# Reading the interface between a minibinder and EthD

How can a small protein grip a surface where oily side chains lie beside polar and charged ones? Covering nonpolar surface is generally favorable, but a polar group that loses its water needs a new partner. This site on EthD, a bacterial ethyl tert-butyl ether degradation protein, poses both problems together.

The target sequence is: MIRVSVLYANEPGKKFDHDYYKNRHMRLVSERLKDAGLVRYEVDKGIAGGAPGAPAPFISAGHLYFNSLADFQKGMGAHGKELMADIPNYTNIAPQIQISEVVV

The starting design, a 76-residue minibinder, is: SIVDAYREALEELRASPDETIPSYFLYFLATIAIAEFGERDPEVREAAGIVKAGKGKVRKRDAIRFLRTYLRLAEQ

Modelled complex:
């Protein structure tokens, strides 16, 4: 199983619309990628960093789970342009992307 | 298919007058290419790495180099 993490750094002067991300963008992502084998997704709201009083290093994150990299590639090939074009509707933060194998 | 997405992106870039391309789609494609081929192909690793480092903003020539490099491998 793989997890695609889309991370939004907590940056001064940047904006992030959590309601749009949760209720519009990630719903659209789920609808478009279900036929490409999306297993589940998660939306995070950053609460805190690791040090006492530290702000969250990421204001938000989305996580997409697929059985394989090939499934994610298929979804991105079919819908990726549309999904990525929606980003400016909720944030001006450049996403950071990590593709991980879920080992446990 | 992902190959069709690469071909379509290349055609769009050739038609664009812009020298710098804002595209999170290219950033995602570059990230995928590194995950798929980055350990086995130094040319893909380098070309995709430049596009990925732009984090959604890249020179047109760098984007074209990346797309052509990936398509050459996909057609072998």
């Amino acid at each position: 199983m793989i997890r695609v993490s889309v991370l939004y750094a907590n940056e001064p002067g940047k904006k992030f619309d959590h309601d749009y991300y949760k209720n519009r963008h990630m719903r659209l992502v789920s609808e478009r990628l279900k036929d490409a084998g999306l297993v589940r997704y998660e939306v995070d709201k950053g609460i805190a960093g690791g040090a006492p009083g530290a702000p969250a290093p990421f204001i938000s994150a989305g996580h997409l789970y697929f059985n394989s990299l090939a499934d994610f590639q298929k979804g991105m090939g079919a819908h990726g342009k549309e999904l990525m074009a929606d980003i400016p509707n909720y944030t001006n933060i450049a996403p950071q992307i990590q593709i991980s194998e879920v080992v446990v | 298919s992902i190959v069709d997405a690469y071909r379509e992106a290349l055609e769009e870039l050739r038609a664009s007058p812009d020298e710098t391309i804002p595209s999170y789609f290219l950033y995602f494609l570059a990230t995928i290419a590194i995950a798929e081929f980055g350990e086995r192909d130094p040319e893909v690793r380098e070309a995709a790495g430049i596009v990925k480092a732009g984090k959604g903003k890249v020179r047109k020539r760098d984007a074209i180099r990346f797309l052509r490099t990936y398509l050459r491998l996909a057609e072998q």

Every structure and effect on binding described here comes from computation, not from experiment.

The site spans a helical region of the target, from Leu69 to Pro88, a loop containing Ala94 and Pro95, and a strand carrying Ile97 and Ile99. The binder's first helix meets it with Ile2, Ala5 and Glu12, and the second with Tyr24, Phe25, Tyr27, Phe28, Thr31, Ile32 and Glu36. Each mutant is made from the running best, which at first is the starting design.

## 1. Glutamate 12 to glutamine

If glutamate 12 were changed to glutamine, would predicted binding suffer? Yes, it would. In the starting design, binder Glu12 forms a salt bridge with target Lys81. Glutamine has nearly the same shape but no charge, so the lost attraction is the likely cause, although the mutant cannot be placed reliably on the target. Glu12 stays.

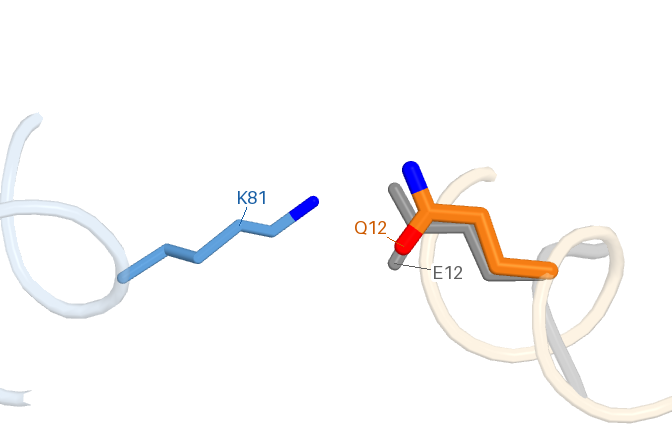
Glutamate 12 (gray) to glutamine (orange), overlaid on the earlier design's pose, with target Lys81 in blue. Here and below, any dashes link polar atoms that lie close in one sampled model; the text counts only contacts that most of the models share.

## 2. Isoleucine 2 to leucine, glutamate 36 to threonine

Is the mutant with isoleucine 2 to leucine and glutamate 36 to threonine predicted to bind more strongly than the running best? No, the two are about equivalent. Binder Leu2 rests against target Gln73 as isoleucine does, and Thr36 takes over the hydrogen bond to that same glutamine. A neutral amide needs no charged partner, which may be why a hydroxyl suffices. Neither edit is carried forward.

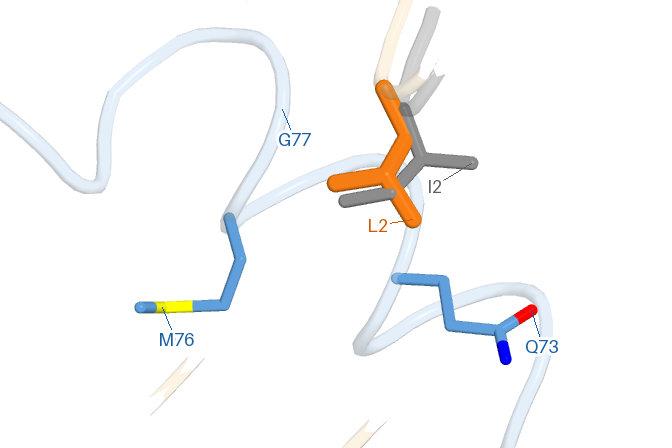
Isoleucine 2 to leucine, beside target Gln73, Met76 and Gly77.

## 3. Glutamate 12 to valine

Compared with the running best, does glutamate 12 to valine improve predicted binding? No, it declines sharply, and no dependable model of the complex emerges. Like glutamine, valine cannot form the salt bridge to target Lys81. It also gives up length and polarity, which may account for the larger loss. The binder keeps Glu12.

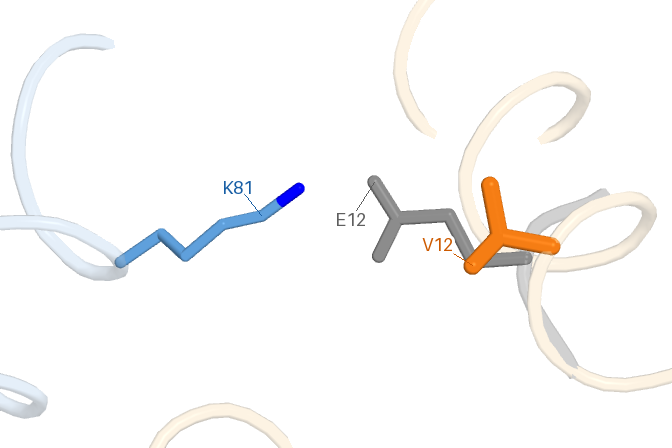
Glutamate 12 to valine, overlaid on the earlier design's pose near target Lys81.

## 4. Isoleucine 2 to phenylalanine, tyrosine 24 to isoleucine

Where does the mutant with isoleucine 2 to phenylalanine and tyrosine 24 to isoleucine land? It is predicted to fall below the running best, and its position on the target is uncertain. Binder Tyr24 ordinarily spreads across target Met84, Ile87, Ala94 and Pro95, a patch that isoleucine may be too small to cover. A ring at binder position 2 might also fit poorly beside target Gln73. The effects cannot be separated, and both edits are dropped.

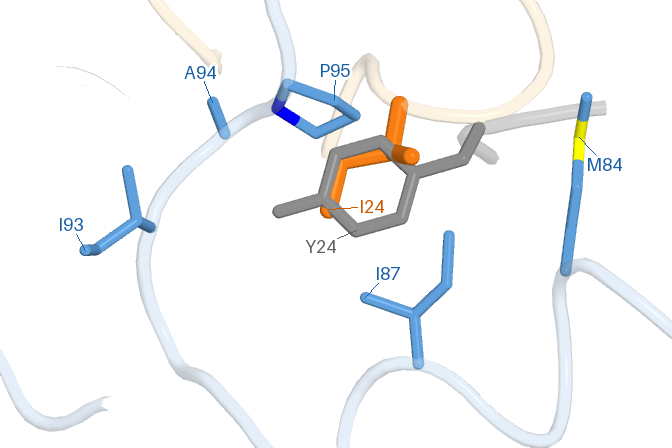
Tyrosine 24 to isoleucine, among target Met84, Ile87, Ala94 and Pro95.

## 5. Isoleucine 32 to valine

If the binder carried isoleucine 32 to valine, would modelled binding get stronger? No, it would weaken instead. Binder Ile32 nestles against Phe72, Gln73 and Met76 on the target helix. The mutant's contacts are uncertain, but valine is one carbon smaller and probably fills that space less well. Ile32 remains.

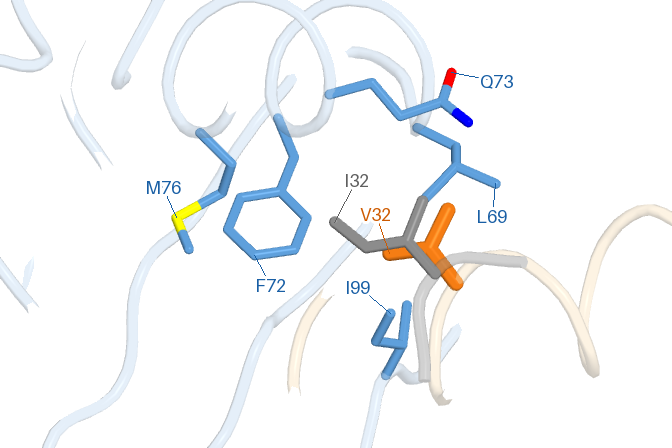
Isoleucine 32 to valine, overlaid on the earlier design's pose by target Phe72, Gln73 and Met76.

## 6. Isoleucine 2 to valine

Would changing isoleucine 2 to valine hurt predicted binding? Yes, severely, and the edit is set aside. Binder Ile2 leans on target Gln73, whereas the mutant has no trustworthy bound arrangement. Shorter reach may contribute, but that contact hardly explains so large a drop.

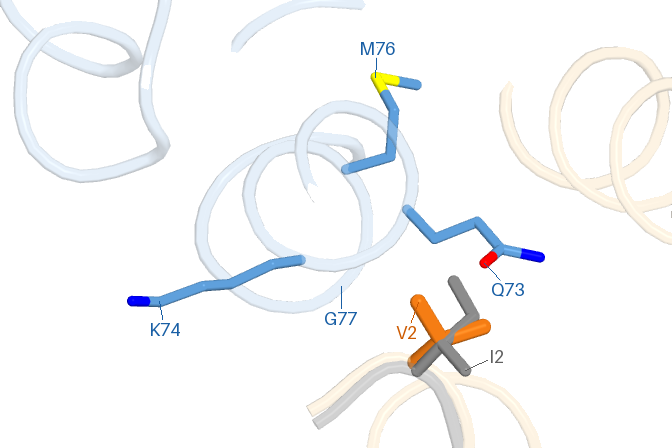
Isoleucine 2 to valine, overlaid on the earlier design's pose beside target Gln73, Lys74, Met76 and Gly77.

## 7. Phenylalanine 28 to lysine, glutamate 36 to lysine

Do phenylalanine 28 to lysine and glutamate 36 to lysine make a stronger predicted binder? No, a far weaker one, with no clear placement on the target. Binder Phe28 sits among target Val6, Met76, Met84 and Ile97, nonpolar neighbors that offer a buried charge nothing in return for its lost water. Lys36 may also disturb the binder's hydrogen bond to target Gln73. Either edit could contribute, and neither is kept.

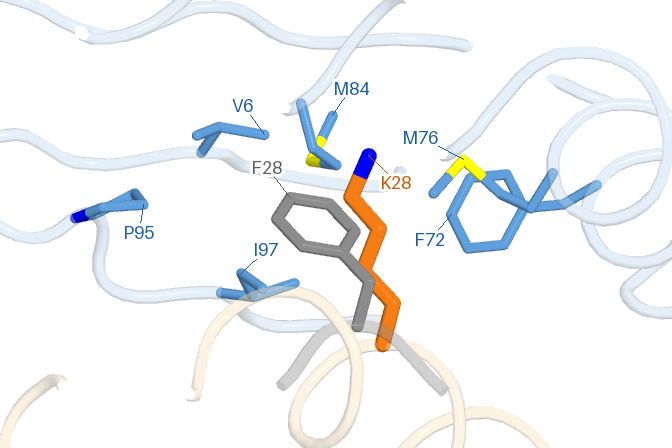
Phenylalanine 28 to lysine, overlaid on the earlier design's pose among target Val6, Met76, Met84 and Ile97.

## 8. Tyrosine 24 to arginine

Set against the running best, does tyrosine 24 to arginine improve computed binding? No, binding declines, and the new contacts cannot be read reliably. The binder's tyrosine covers the nonpolar patch around target Ile87 and Pro95. Arginine is long enough, but its flexible chain and charged tip are probably a poor substitute for the ring. Tyr24 stays.

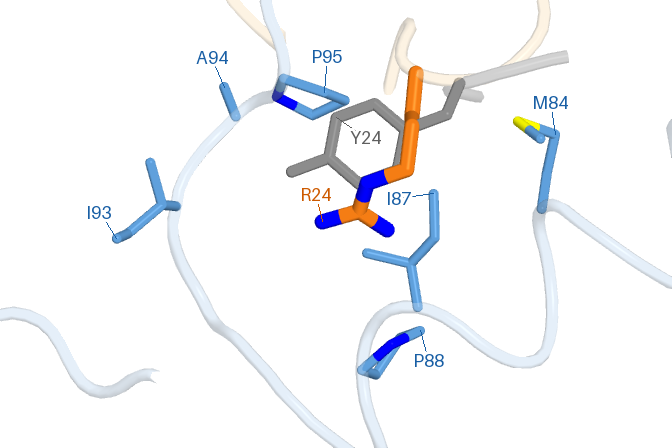
Tyrosine 24 to arginine, near target Met84, Ile87, Pro88, Ala94 and Pro95.

## 9. Isoleucine 2 to alanine

Where does isoleucine 2 to alanine land in the predictions? It lands below the running best, without a well-defined complex, so Ile2 is retained. Alanine removes most of the side chain that meets target Gln73. Yet it costs less than the larger valine does, so size alone cannot explain this position.

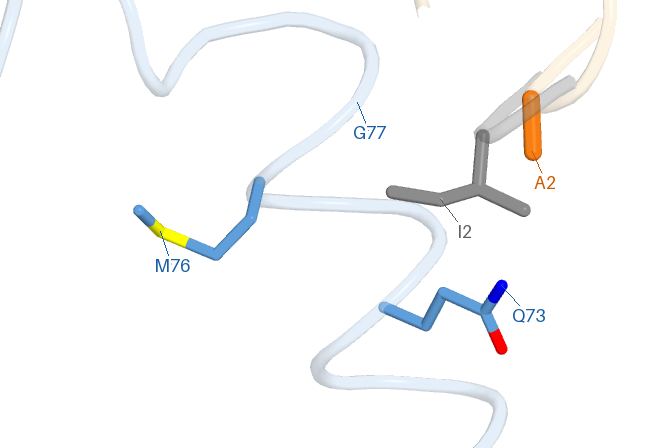
Isoleucine 2 to alanine, beside target Gln73, Met76 and Gly77.

## 10. Tyrosine 27 to isoleucine

If the binder carried tyrosine 27 to isoleucine, would predicted binding get stronger? Yes, much stronger. Binder Tyr27 lies against target Pro95 and Ile97 and hydrogen bonds to the Pro95 backbone, while Ile27 keeps only the Ile97 contact. Elsewhere, binder Ile2 now reaches target Met76 and binder Ala35 meets target Leu69. Binder Ala5 and Tyr24 ease away from target Gly77 and Met84, respectively.

The smaller side chain may let the binder settle differently, in a fit worth more than the lost hydrogen bond. This mutant becomes the running best.

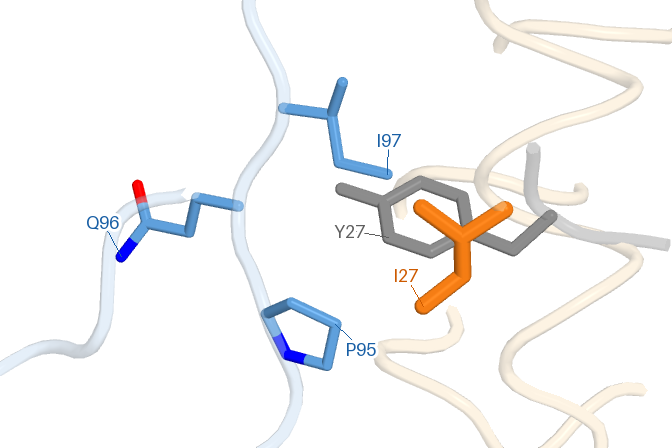
Tyrosine 27 to isoleucine, alongside target Pro95, Gln96 and Ile97.

## 11. Lysine 52 to alanine, lysine 55 to asparagine

If lysine 52 were changed to alanine and lysine 55 to asparagine, would modelled binding suffer? Yes, it would. Lys52, in the binder's third helix, only grazes target Ile97, and alanine makes no lasting contact. In a binder loop, Asn55 brushes target Ala94 much as lysine does. Such faint contacts do not explain the decline. Both lysines stay.

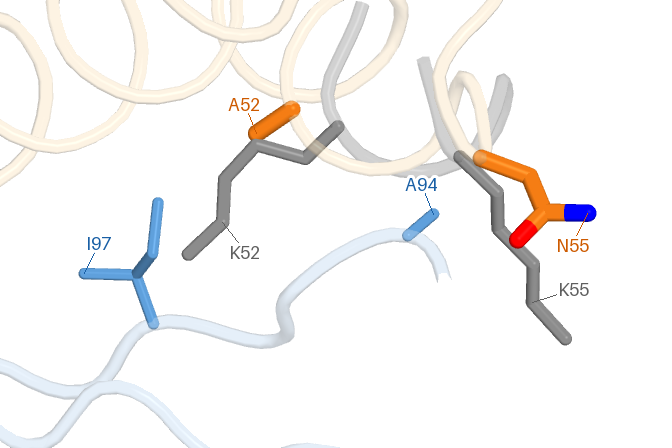
Lysine 52 to alanine and lysine 55 to asparagine, with target Ala94 and Ile97.

## 12. Alanine 5 to leucine

Is the alanine 5 to leucine mutant a stronger predicted binder than the running best? No, it is weaker. Leucine turns a glancing contact with target Gly77 into a firm one, but binder Phe25 loses touch with target Met76, Gly80 and Lys81. The added bulk may act as a wedge, gaining locally at a neighbor's expense. Ala5 is kept.

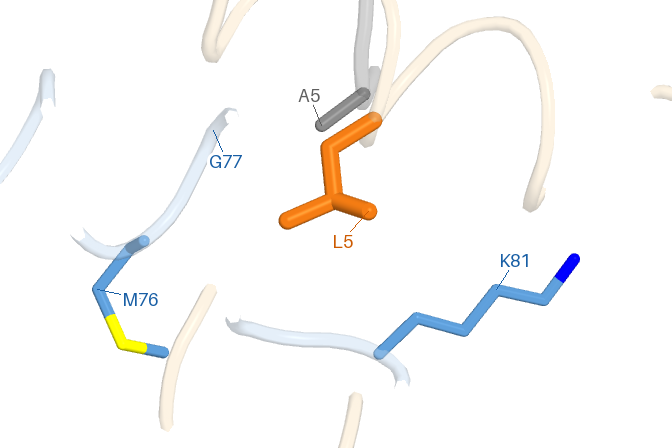
Alanine 5 to leucine, near target Met76, Gly77 and Lys81.

## 13. Tyrosine 24 to valine

Compared with the running best, does tyrosine 24 to valine improve expected binding? No, it declines. Binder Tyr24 here spans target Ile87, Pro88, Ala94 and Pro95, while valine reaches only Pro95. Together with the arginine result, this suggests that the patch favors a broad, uncharged side chain. The edit is dropped.

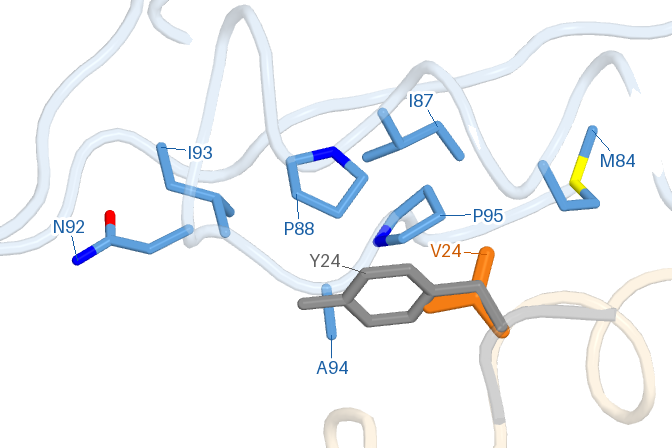
Tyrosine 24 to valine, facing target Ile87, Pro88, Ala94 and Pro95.

## 14. Phenylalanine 28 to valine, valine 58 to proline

Where does the mutant with phenylalanine 28 to valine and valine 58 to proline land? It is predicted to rank above the running best, and it takes that place. Binder Val28 keeps the ring's contacts with target Met76, Met84 and Ile97 but gives up Val6 and Phe72. Meanwhile, binder Ile27 meets target Pro95, and binder Lys52 gains a hydrogen bond to the backbone of target Ile97.

Less bulk at position 28 may let the binder approach the strand. Loop position 58 has no steady contact with the target before or after, though proline could stiffen the loop. Neither edit can take the credit alone.

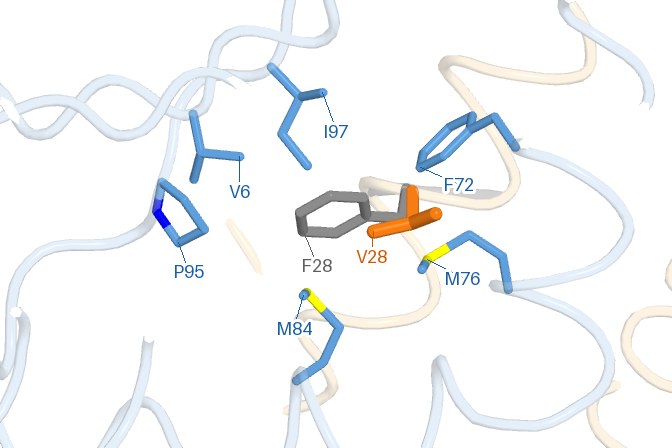
Phenylalanine 28 to valine, among target Val6, Phe72, Met76, Met84 and Ile97.

## 15. Leucine 13 to valine

With leucine 13 changed to valine, would computed binding get stronger? Yes, it would, and this mutant becomes the running best. Neither side chain at this position in the binder's first helix stays in touch with the target, so the contacts leave the gain unexplained. A change in the binder's own packing is one possibility.

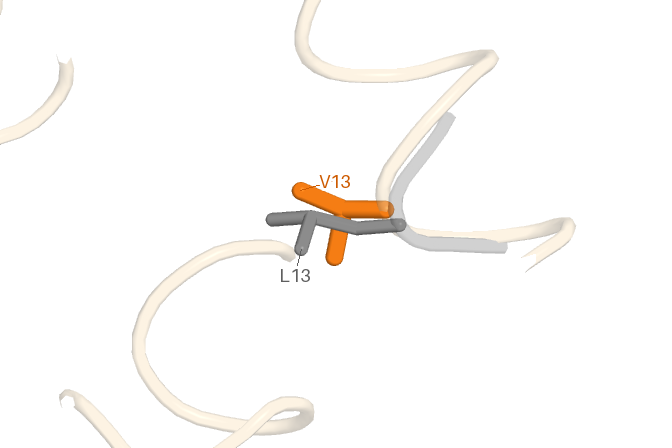
Leucine 13 to valine, with no target residue close enough to be drawn.

## 16. Phenylalanine 25 to tyrosine, phenylalanine 66 to leucine

Would predicted binding suffer from phenylalanine 25 to tyrosine together with phenylalanine 66 to leucine? No, it would hold about steady. Binder Tyr25 still lies over target Gly80, Lys81 and Met84, and adds a hydrogen bond to the backbone of target Met76. Position 66, in the binder's fourth helix, makes no lasting target contact either way. The new bond may only repay the cost of displacing water, or the edits may offset each other. Neither is carried forward.

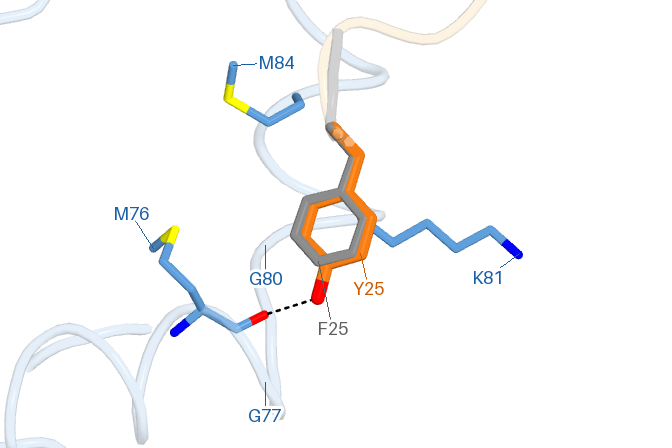
Phenylalanine 25 to tyrosine, beside target Met76, Gly80, Lys81 and Met84.

## 17. Alanine 35 to phenylalanine

Is the alanine 35 to phenylalanine mutant predicted to bind more strongly than the running best? No, more weakly. From the binder's second helix, Ala35 touches target Leu69, and phenylalanine extends that contact to target Ile99. The contacts alone do not explain the loss, though the ring may crowd this end of the interface. Ala35 stays.

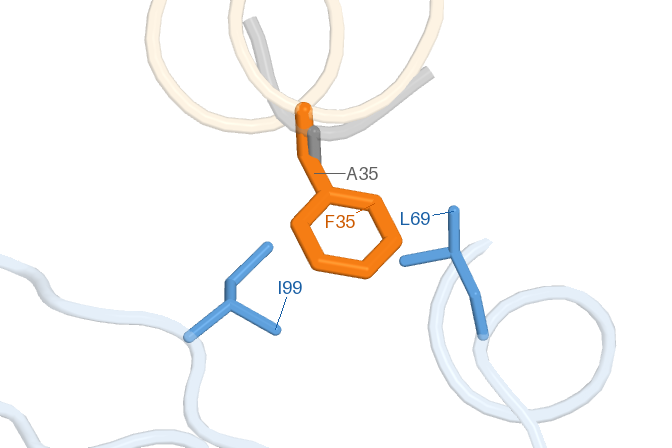
Alanine 35 to phenylalanine, next to target Leu69 and Ile99.

## What this target wants from a binder

The best design overall is mutant 15, which is predicted to bind far better than the start. It carries leucine 13 to valine, tyrosine 27 to isoleucine, phenylalanine 28 to valine and valine 58 to proline, and its interface is modelled with confidence.

Its sequence is: SIVDAYREALEEVRASPDETIPSYFLIVLATIAIAEFGERDPEVREAAGIVKAGKGKPRKRDAIRFLRTYLRLAEQ

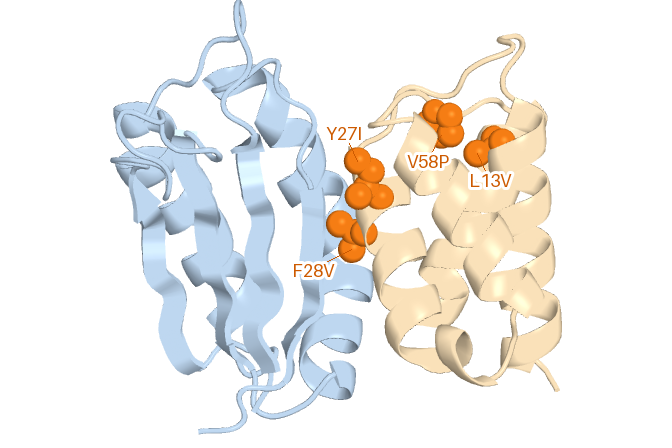
The final complex, with the target pale blue, the binder pale orange and the side chains that differ from the start as orange spheres.

The predictions favor a largely nonpolar face on the binder's second helix, with each side chain sized to its spot. Rings suit position 24, over the target patch around Ile87 and Pro95, and position 25, over target Gly80, Lys81 and Met84. Compact, branched side chains suit the middle: isoleucine at 27 and valine at 28, the latter tested only alongside Pro58. Binder Ile32 fits against target Phe72, Gln73 and Met76, while Thr31, which is never varied, covers target Ile97 and Ile99.

Around that face, the predictions favor a negative charge at binder position 12 to pair with target Lys81. Target Gln73 is served by binder Ile2 and a hydrogen bond from Glu36, or about equally by leucine and threonine together. Binder Val13 and the pair Lys52 and Lys55 are also favored, for less evident reasons.

They argue against shrinking binder positions 2, 24 or 32, adding bulk at 5 or 35, and removing the charge at 12. Positive charge is disfavored at 24 and probably at 28. An extra contact or hydrogen bond is not enough by itself: what the predictions appear to reward is the fit of the whole face.